Student: The target is a GNAT family N-acetyltransferase from Sphingomonas: MTIIDDRDNHGKMTHQDMKPDRITFRDECPADAAVIRRAHASHWRAPPGFDLPAALLAPLLDQQHRLQERHIAATHPGADRRMIITDGVAVGRICLNRDARPWQIVDFALVVDAQGLGIGRAVLNAVKDEAARAGAAILLEVARDNARAQAFYHRAGFGPAGGDSGTHFRLMWSIG

The starting nanobody, numbered sequentially like the target, is: EVQLVESGGGLVQAGGSLRLSCVASGINIEFELLAWYRQPPGNERDWVATILDDLILYADSVKGRFTVSRDNAKNTLYLQMNSLEPEDTATYYCWDYKYNIWGQGTLVTVSS

Here is the predicted structure of the unmutated complex.
């Protein structure tokens, strides 16, 4: 259930503008719930034909966030839950399950105003460096209808892993 | 393969009740975002209700008269329709967000 949408600001921000020392990680704590909820909401996509009064969308997105959090806790209890920090501010979260090989990016989301700035790529590069040192490949799943996230991961060197589902592609990155 | 199959439609007099069923296969409905829609004859499809876990939302036109429930053991979503009015006449559809799939629909006709 990987959720990332690196919105390109029409090519105005390049990967070369991002410095690795501009992001840091820290462990998630309960106070981060609001940032994580906002990050999840910013990646929601209305499917074709979706018809829900706009006033009802917020409670629906809150419920989706709660279910996603329960799912992660139930299926990946040992996952490393990292807040993504830029300029001293939490702007998103990445959940990384390292309990088995390959490692798995379980969840990866940024708040809307942190998207399109190269932050997502800097986070992936940091995780790839860790995985390389551990001799691990990285697996993730991306929704079939999420072309922006698919393009983002392909640019980051992820390719088909096989075993796709009816709703998601499975993508893998490895050093070899 | 993911499928949704509606049933339970029929002819009912105004003021009456019907219960519609949507049997799902290929997905576990417990955690799915599911909805009921209806299409009155000659009109566009209208939203009726949405369920996601314990959150249930209703269109104003059916609030208080219709109730959504689900039976996880039977993988079935229900729409209980009470106090039916002729304007409730429509083909009723079950819909799944994740797969963006629809059932074939079940016709409800409410006579005056």
């Amino acid at each position: 259930m990987t959720i990332i949408d690196d919105r390109d600001n029409h090519g105005k921000m390049t990967h070369q503008d991002m410095k690795p020392d501009r992001i840091t990680f820290r462990d998630e704590c309960p106070a981060d719930a609001a940032v994580i909820r906002r990050a999840h909401a910013s990646h929601w996509r209305a499917p074709p034909g979706f018809d829900l009064p706009a006033a009802l969308l917020a409670p629906l997105l809150d419920q989706q966030h709660r279910l996603q959090e329960r799912h992660i806790a139930a299926t990946h209890p040992g996952a490393d839950r990292r807040m993504i920090i830029t300029d001293g501010v939490a702007v998103g979260r990445i959940c990384l399950n390292r309990d088995a090989r390959p490692w798995q990016i379980v969840d990866f989301a940024l708040v809307v105003d942190a998207q399109g700035l190269g932050i997502g790529r800097a986070v992936l590069n940091a995780v790839k460096d860790e995985a390389a040192r551990a001799g691990a490949a990285i697996l993730l799943e991306v929704a079939r209808d999420n072309a922006r996230a698919q393009a983002f991961y392909h640019r980051a060197g992820f390719g088909p892993a096989g075993g796709d589902s009816g709703t998601h592609f499975r993508l893998m990155w490895s050093i070899g | 393969e993911v499928q949704l199959v509606e049933s339970g439609g029929g002819l009912v007099q105004a003021g009456g009740s019907l219960r519609l069923s949507c049997v799902a296969s290929g997905i576990n409905i417990e955690f799915e975002l599911l909805a009921w829609y209806r299409q009155p004859p000659g009109n566009e499809r209208d939203w009726v209700a949405t369920i996601l876990d314990d959150l249930i939302l209703y269109a104003d036109s059916v609030k208080g008269r219709f109730t959504v429930s689900r039976d996880n053991a039977k993988n079935t979503l229900y729409l209980q329709m009470n106090s039916l009015e002729p304007e409730d006449t429509a083909t009723y559809y079950c819909w799944d967000y994740k797969y963006n799939i629809w059932g074939q629909g079940t016709l409800v006709t409410v006579s005056s």

Tutor: Every structure and binding effect here is a computed prediction, with no measurement behind it.

Student: How does the nanobody mutant L57V/Y97S fare?

Tutor: It underperforms the starting design, our baseline, in silico. Binder L57 rests against target L56, while binder Y97 lies against target W44 and P47 and hydrogen-bonds to W44 and the R45 backbone. The mutant has no reliable pose, but its shorter side chains probably lose some of that reach.

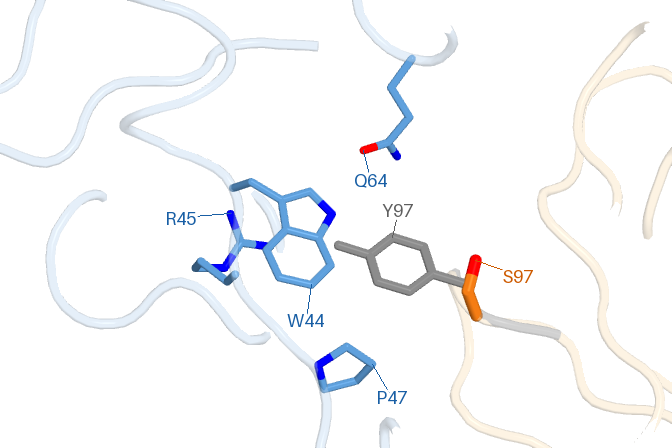
Y97S overlaid on the baseline pose near target W44, R45 and P47, with the old side chain gray, the new orange and target residues blue. The close-ups each come from a single predicted structure, whose polar contacts are dashed; the text follows the consensus of the predictions, so the two can differ.

Student: What about T50N/Y99D?

Tutor: This pair underperforms in silico. Binder T50 only grazes target L52 and L60, and binder Y99 leans on target T167. The new contacts are uncertain, though a small, charged aspartate may substitute poorly for the ring.

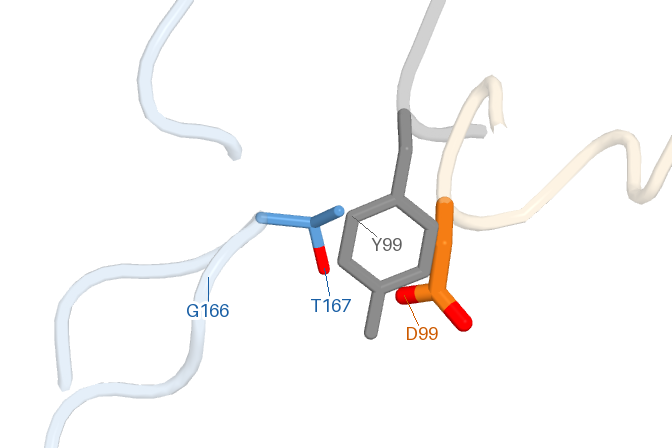
Y99D beside target G166 and T167.

Student: And Y97A/N100F?

Tutor: It also underperforms in silico, with no dependable placement. Alanine cannot supply the ring or hydrogen bonds of binder Y97. Binder N100 just brushes target P47 and P48, and the effect of enlarging it cannot be separated out.

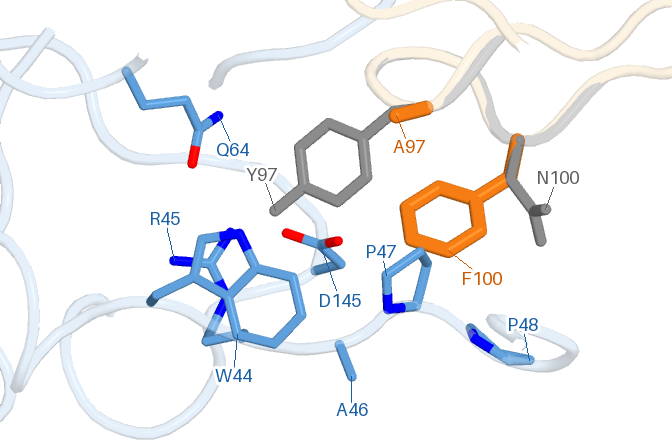
Y97A/N100F overlaid on the baseline pose near target W44, R45, P47 and P48.

Student: What does F31P/L52F/D53E do?

Tutor: In silico, it underperforms the baseline. Binder L52 nestles among L60, Q63, Q64 and L67 on a target helix, where binder D53 hydrogen-bonds to Q63 and forms a salt bridge with R70. The mutant's pose is unresolved; phenylalanine might crowd the helix, or proline might distort CDR1.

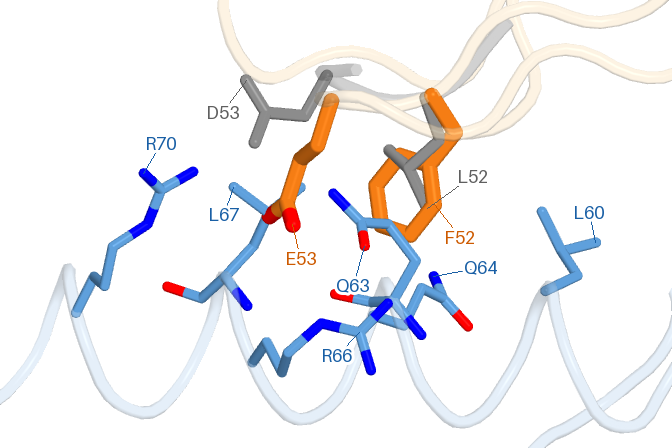
L52F/D53E overlaid on the baseline pose near target L60, Q63, L67 and R70.

Student: How about L52I/L57P/K98R?

Tutor: It roughly matches the baseline in silico and is not kept. Binder I52 retains target Q63, Q64 and L67 but loses L60, P57 reaches target L52 as well as L56, and R98 meets target H71 instead of T167. The pose shifts, giving binder F31 and L33 new contacts while Y37 and D53 lose hydrogen bonds, so gains may offset losses.

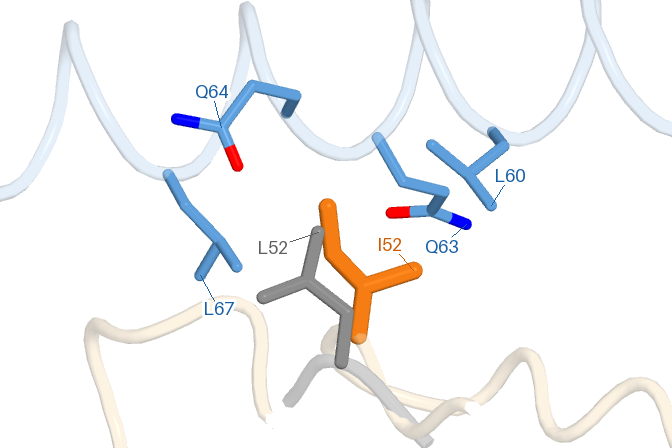
L52I beside target L60, Q63, Q64 and L67.

Student: What happens with L33K/L52Y/N100H?

Tutor: The mutant underperforms in silico and cannot be placed reliably. Binder L33 and L52 both touch target L60. Lysine would bring charge to that nonpolar surface and tyrosine would add bulk, either of which could hurt.

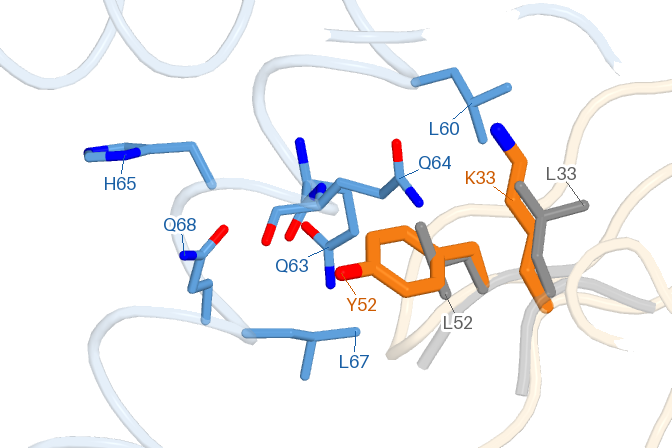
L33K/L52Y overlaid on the baseline pose near target L60, Q63, Q64 and L67.

Student: And D53Y/Y99F?

Tutor: This one outperforms in silico and becomes the baseline. Binder Y53 keeps contact with target L67 but gives up the Q63 hydrogen bond and R70 salt bridge. Binder F99 touches target G166 as well as T167. A ring may suit the nonpolar L67 better than a carboxylate does, though neither replacement is tested alone.

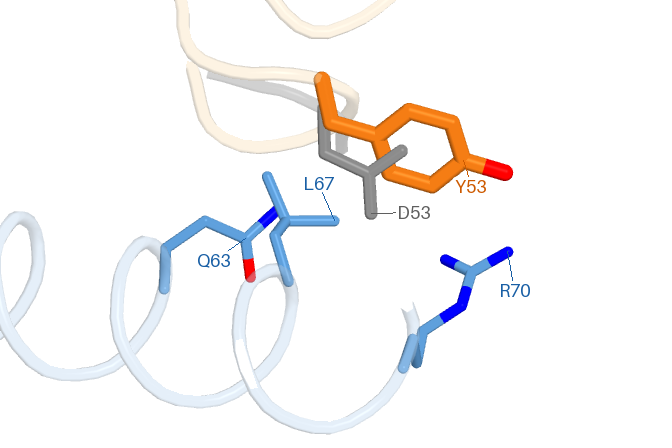
D53Y beside target Q63, L67 and R70.

Student: How does L55N/Y58K/F99Y compare?

Tutor: It underperforms the new baseline by a wide margin in silico, with no trustworthy pose. Binder L55 sits against target L60 and Q63, and polar asparagine may cover them poorly. Binder Y58 only skims target L56, while F99Y restores the starting residue, so L55N is a plausible but unproven cause.

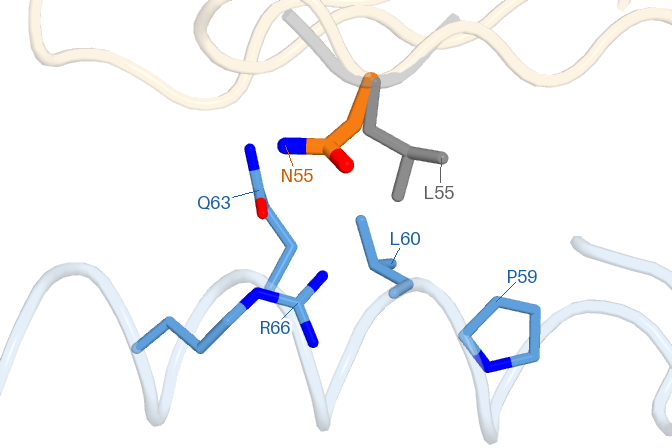
L55N overlaid on the baseline pose near target P59, L60 and Q63.

Student: What comes of L33I/D54T/Y97W?

Tutor: In silico, it underperforms badly. In the baseline, binder L33 touches target W44 and L60, D54 hydrogen-bonds to target Q63, and Y97 lies against target W44 and P47. The mutant's contacts are unclear, but altered branching at 33, a lost bond at 54 or extra bulk at 97 could each disturb the fit.

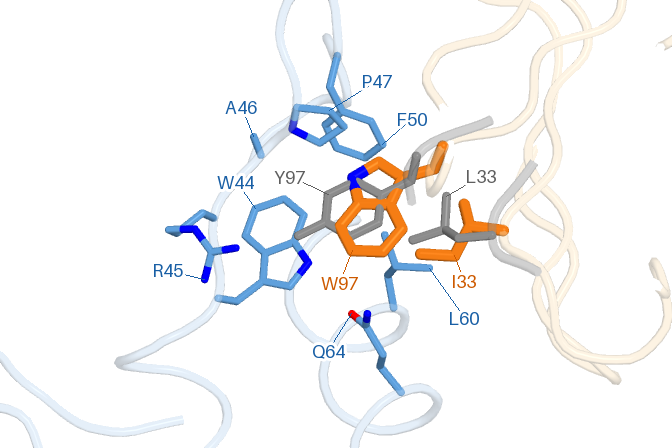
L33I/Y97W beside target W44, P47, F50 and L60.

Student: And L33K/Y53R/Y97R?

Tutor: That mutant heavily underperforms in silico, and its placement is uncertain. Three positive side chains replace residues that cover target W44, P47, L60 and L67. Losing nonpolar cover and adding charge near target R45 and R70 are both possible reasons.

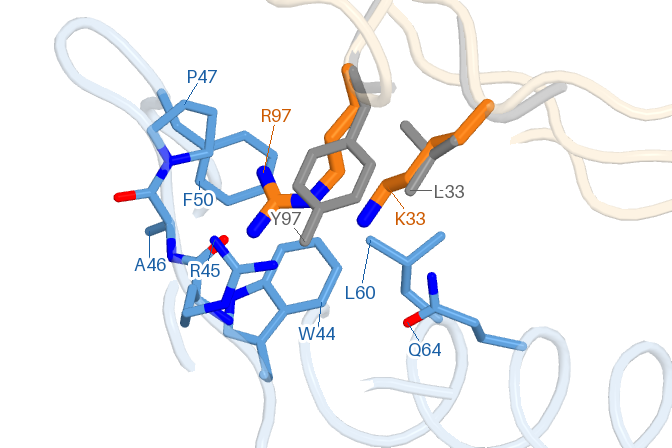
L33K/Y97R overlaid on the baseline pose near target W44, R45, P47 and L60.

Student: What about I29L/Y97K/K98D?

Tutor: It outperforms in silico, and all three replacements join the baseline. Binder K97 still lies against target W44 and P47, presumably through its hydrocarbon stem, but loses the bond to the R45 backbone. Binder D98 keeps only a faint contact with target T167, and position 29 has no lasting contact before or after. Elsewhere, binder Y37 gains target F50 and binder N100 loses P47. These contacts do not readily explain the gain.

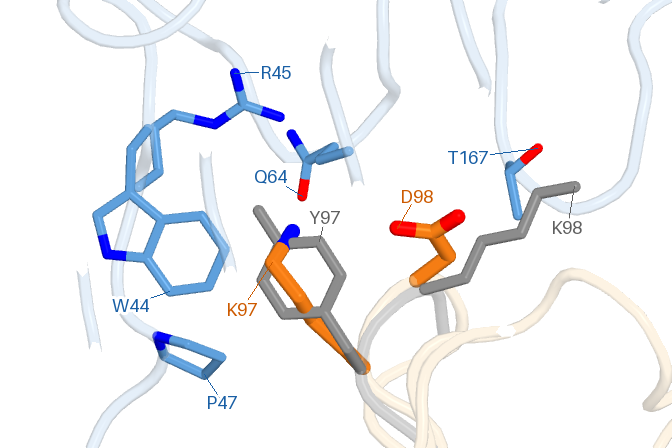
Y97K/K98D beside target W44, R45, P47 and T167.

Student: How does F31L/I56T/F99Y do?

Tutor: In silico it outperforms the baseline and takes its place. Binder L31 gives up the contacts F31 makes with target L67 and R70, and position 56 has no consistent contact either way. Binder Y99 keeps target T167 but loses G166, and binder Y37 loses target F50. The contacts show only losses, leaving the improvement unexplained.

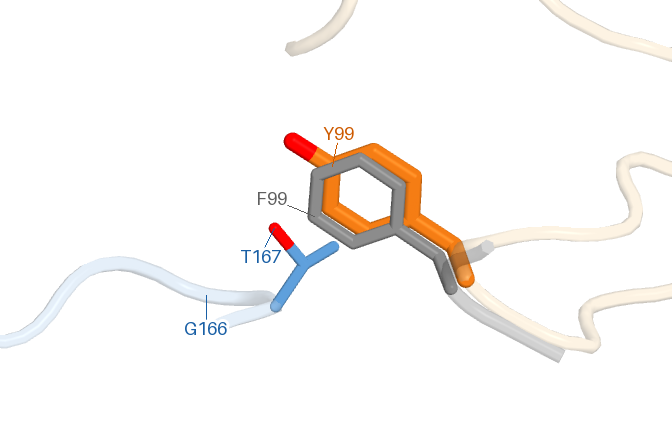
F99Y beside target G166 and T167.

Student: What is the effect of L33G/D54Y?

Tutor: The pair underperforms sharply in silico, without a credible pose. Binder L33 now touches target W44, F50 and L60, and glycine would likely leave a hollow among them. Tyrosine may also break the hydrogen bond from binder D54 to target Q63.

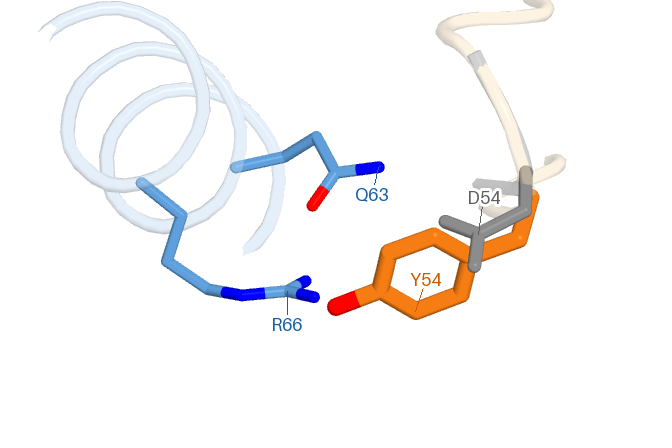
D54Y overlaid on the baseline pose near target Q63 and R66.

Student: And T50W/L52H/L55N?

Tutor: It greatly underperforms in silico. Binder L52 and L55 together cover target L60 and Q63, and the binder L52 backbone hydrogen-bonds to Q63. No reliable pose emerges, but more polar side chains could weaken this patch, and tryptophan may not fit where the small threonine sits.

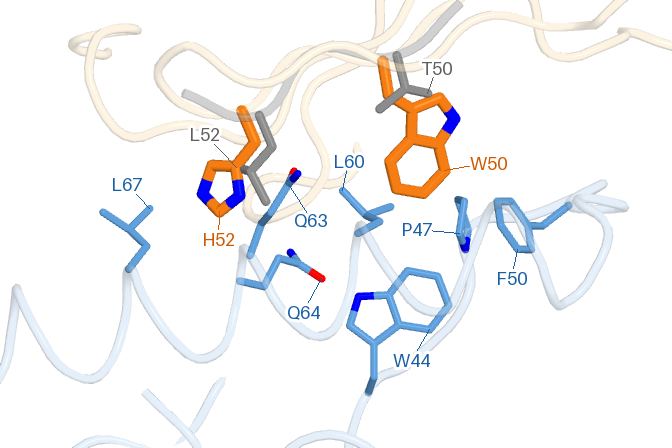
T50W/L52H beside target W44, F50, L60, Q63 and L67.

Student: How does Y53S/L57Q fare?

Tutor: By a large margin, it underperforms in silico. Binder Y53 rests on target L67 and R70, and binder L57 on target L52 and L56. The new contacts are unresolved, but serine removes the ring and glutamine would put an amide against two leucines, so both plausibly cost packing.

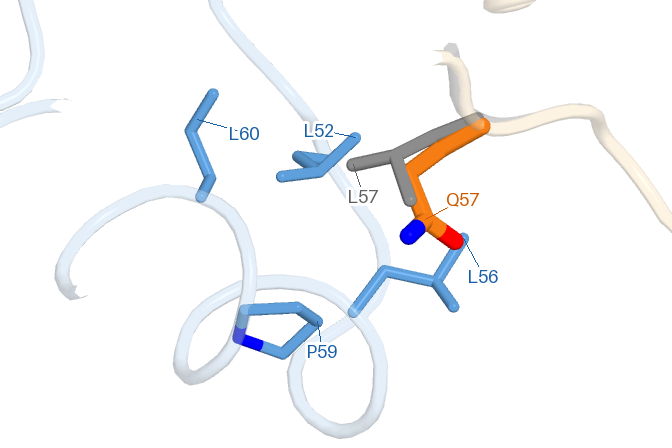
L57Q overlaid on the baseline pose near target L52, L56 and L60.

Student: Which design is best overall?

Tutor: The one carrying I29L/F31L/D53Y/I56T/Y97K/K98D, with position 99 back to tyrosine. It far outperforms the start in silico, and its interface is predicted with confidence: EVQLVESGGGLVQAGGSLRLSCVASGINLELELLAWYRQPPGNERDWVATILYDLTLYADSVKGRFTVSRDNAKNTLYLQMNSLEPEDTATYYCWDKDYNIWGQGTLVTVSS

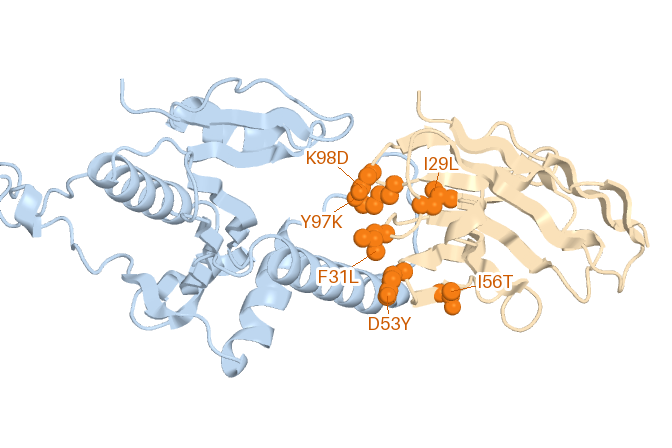
The final complex, with the target pale blue, the binder pale orange and side chains that differ from the start as orange spheres.

Student: What does this target want from a binder?

Tutor: The predictions favor nonpolar cover along the target's helical surface from L56 to L67, supplied by binder leucines 33, 52, 55 and 57. Beside them, binder Y53 meets target L67 and R70, and binder D54 hydrogen-bonds to target Q63.

On the neighboring target loop, binder W47 covers L52 and P53, binder W95 covers P47 and F50, and binder Y37 bonds to the G49 and D51 backbone, though these three are never varied. Tyrosine or lysine at binder 97 suits target W44 and P47, and tyrosine or phenylalanine at 99 suits target T167.

Because replacements come in groups, the cautions are tentative. The predictions favor keeping binder L33 and D54, and avoiding rings at 52, polar amides at 55 and 57, and serine, alanine, tryptophan or arginine at 97.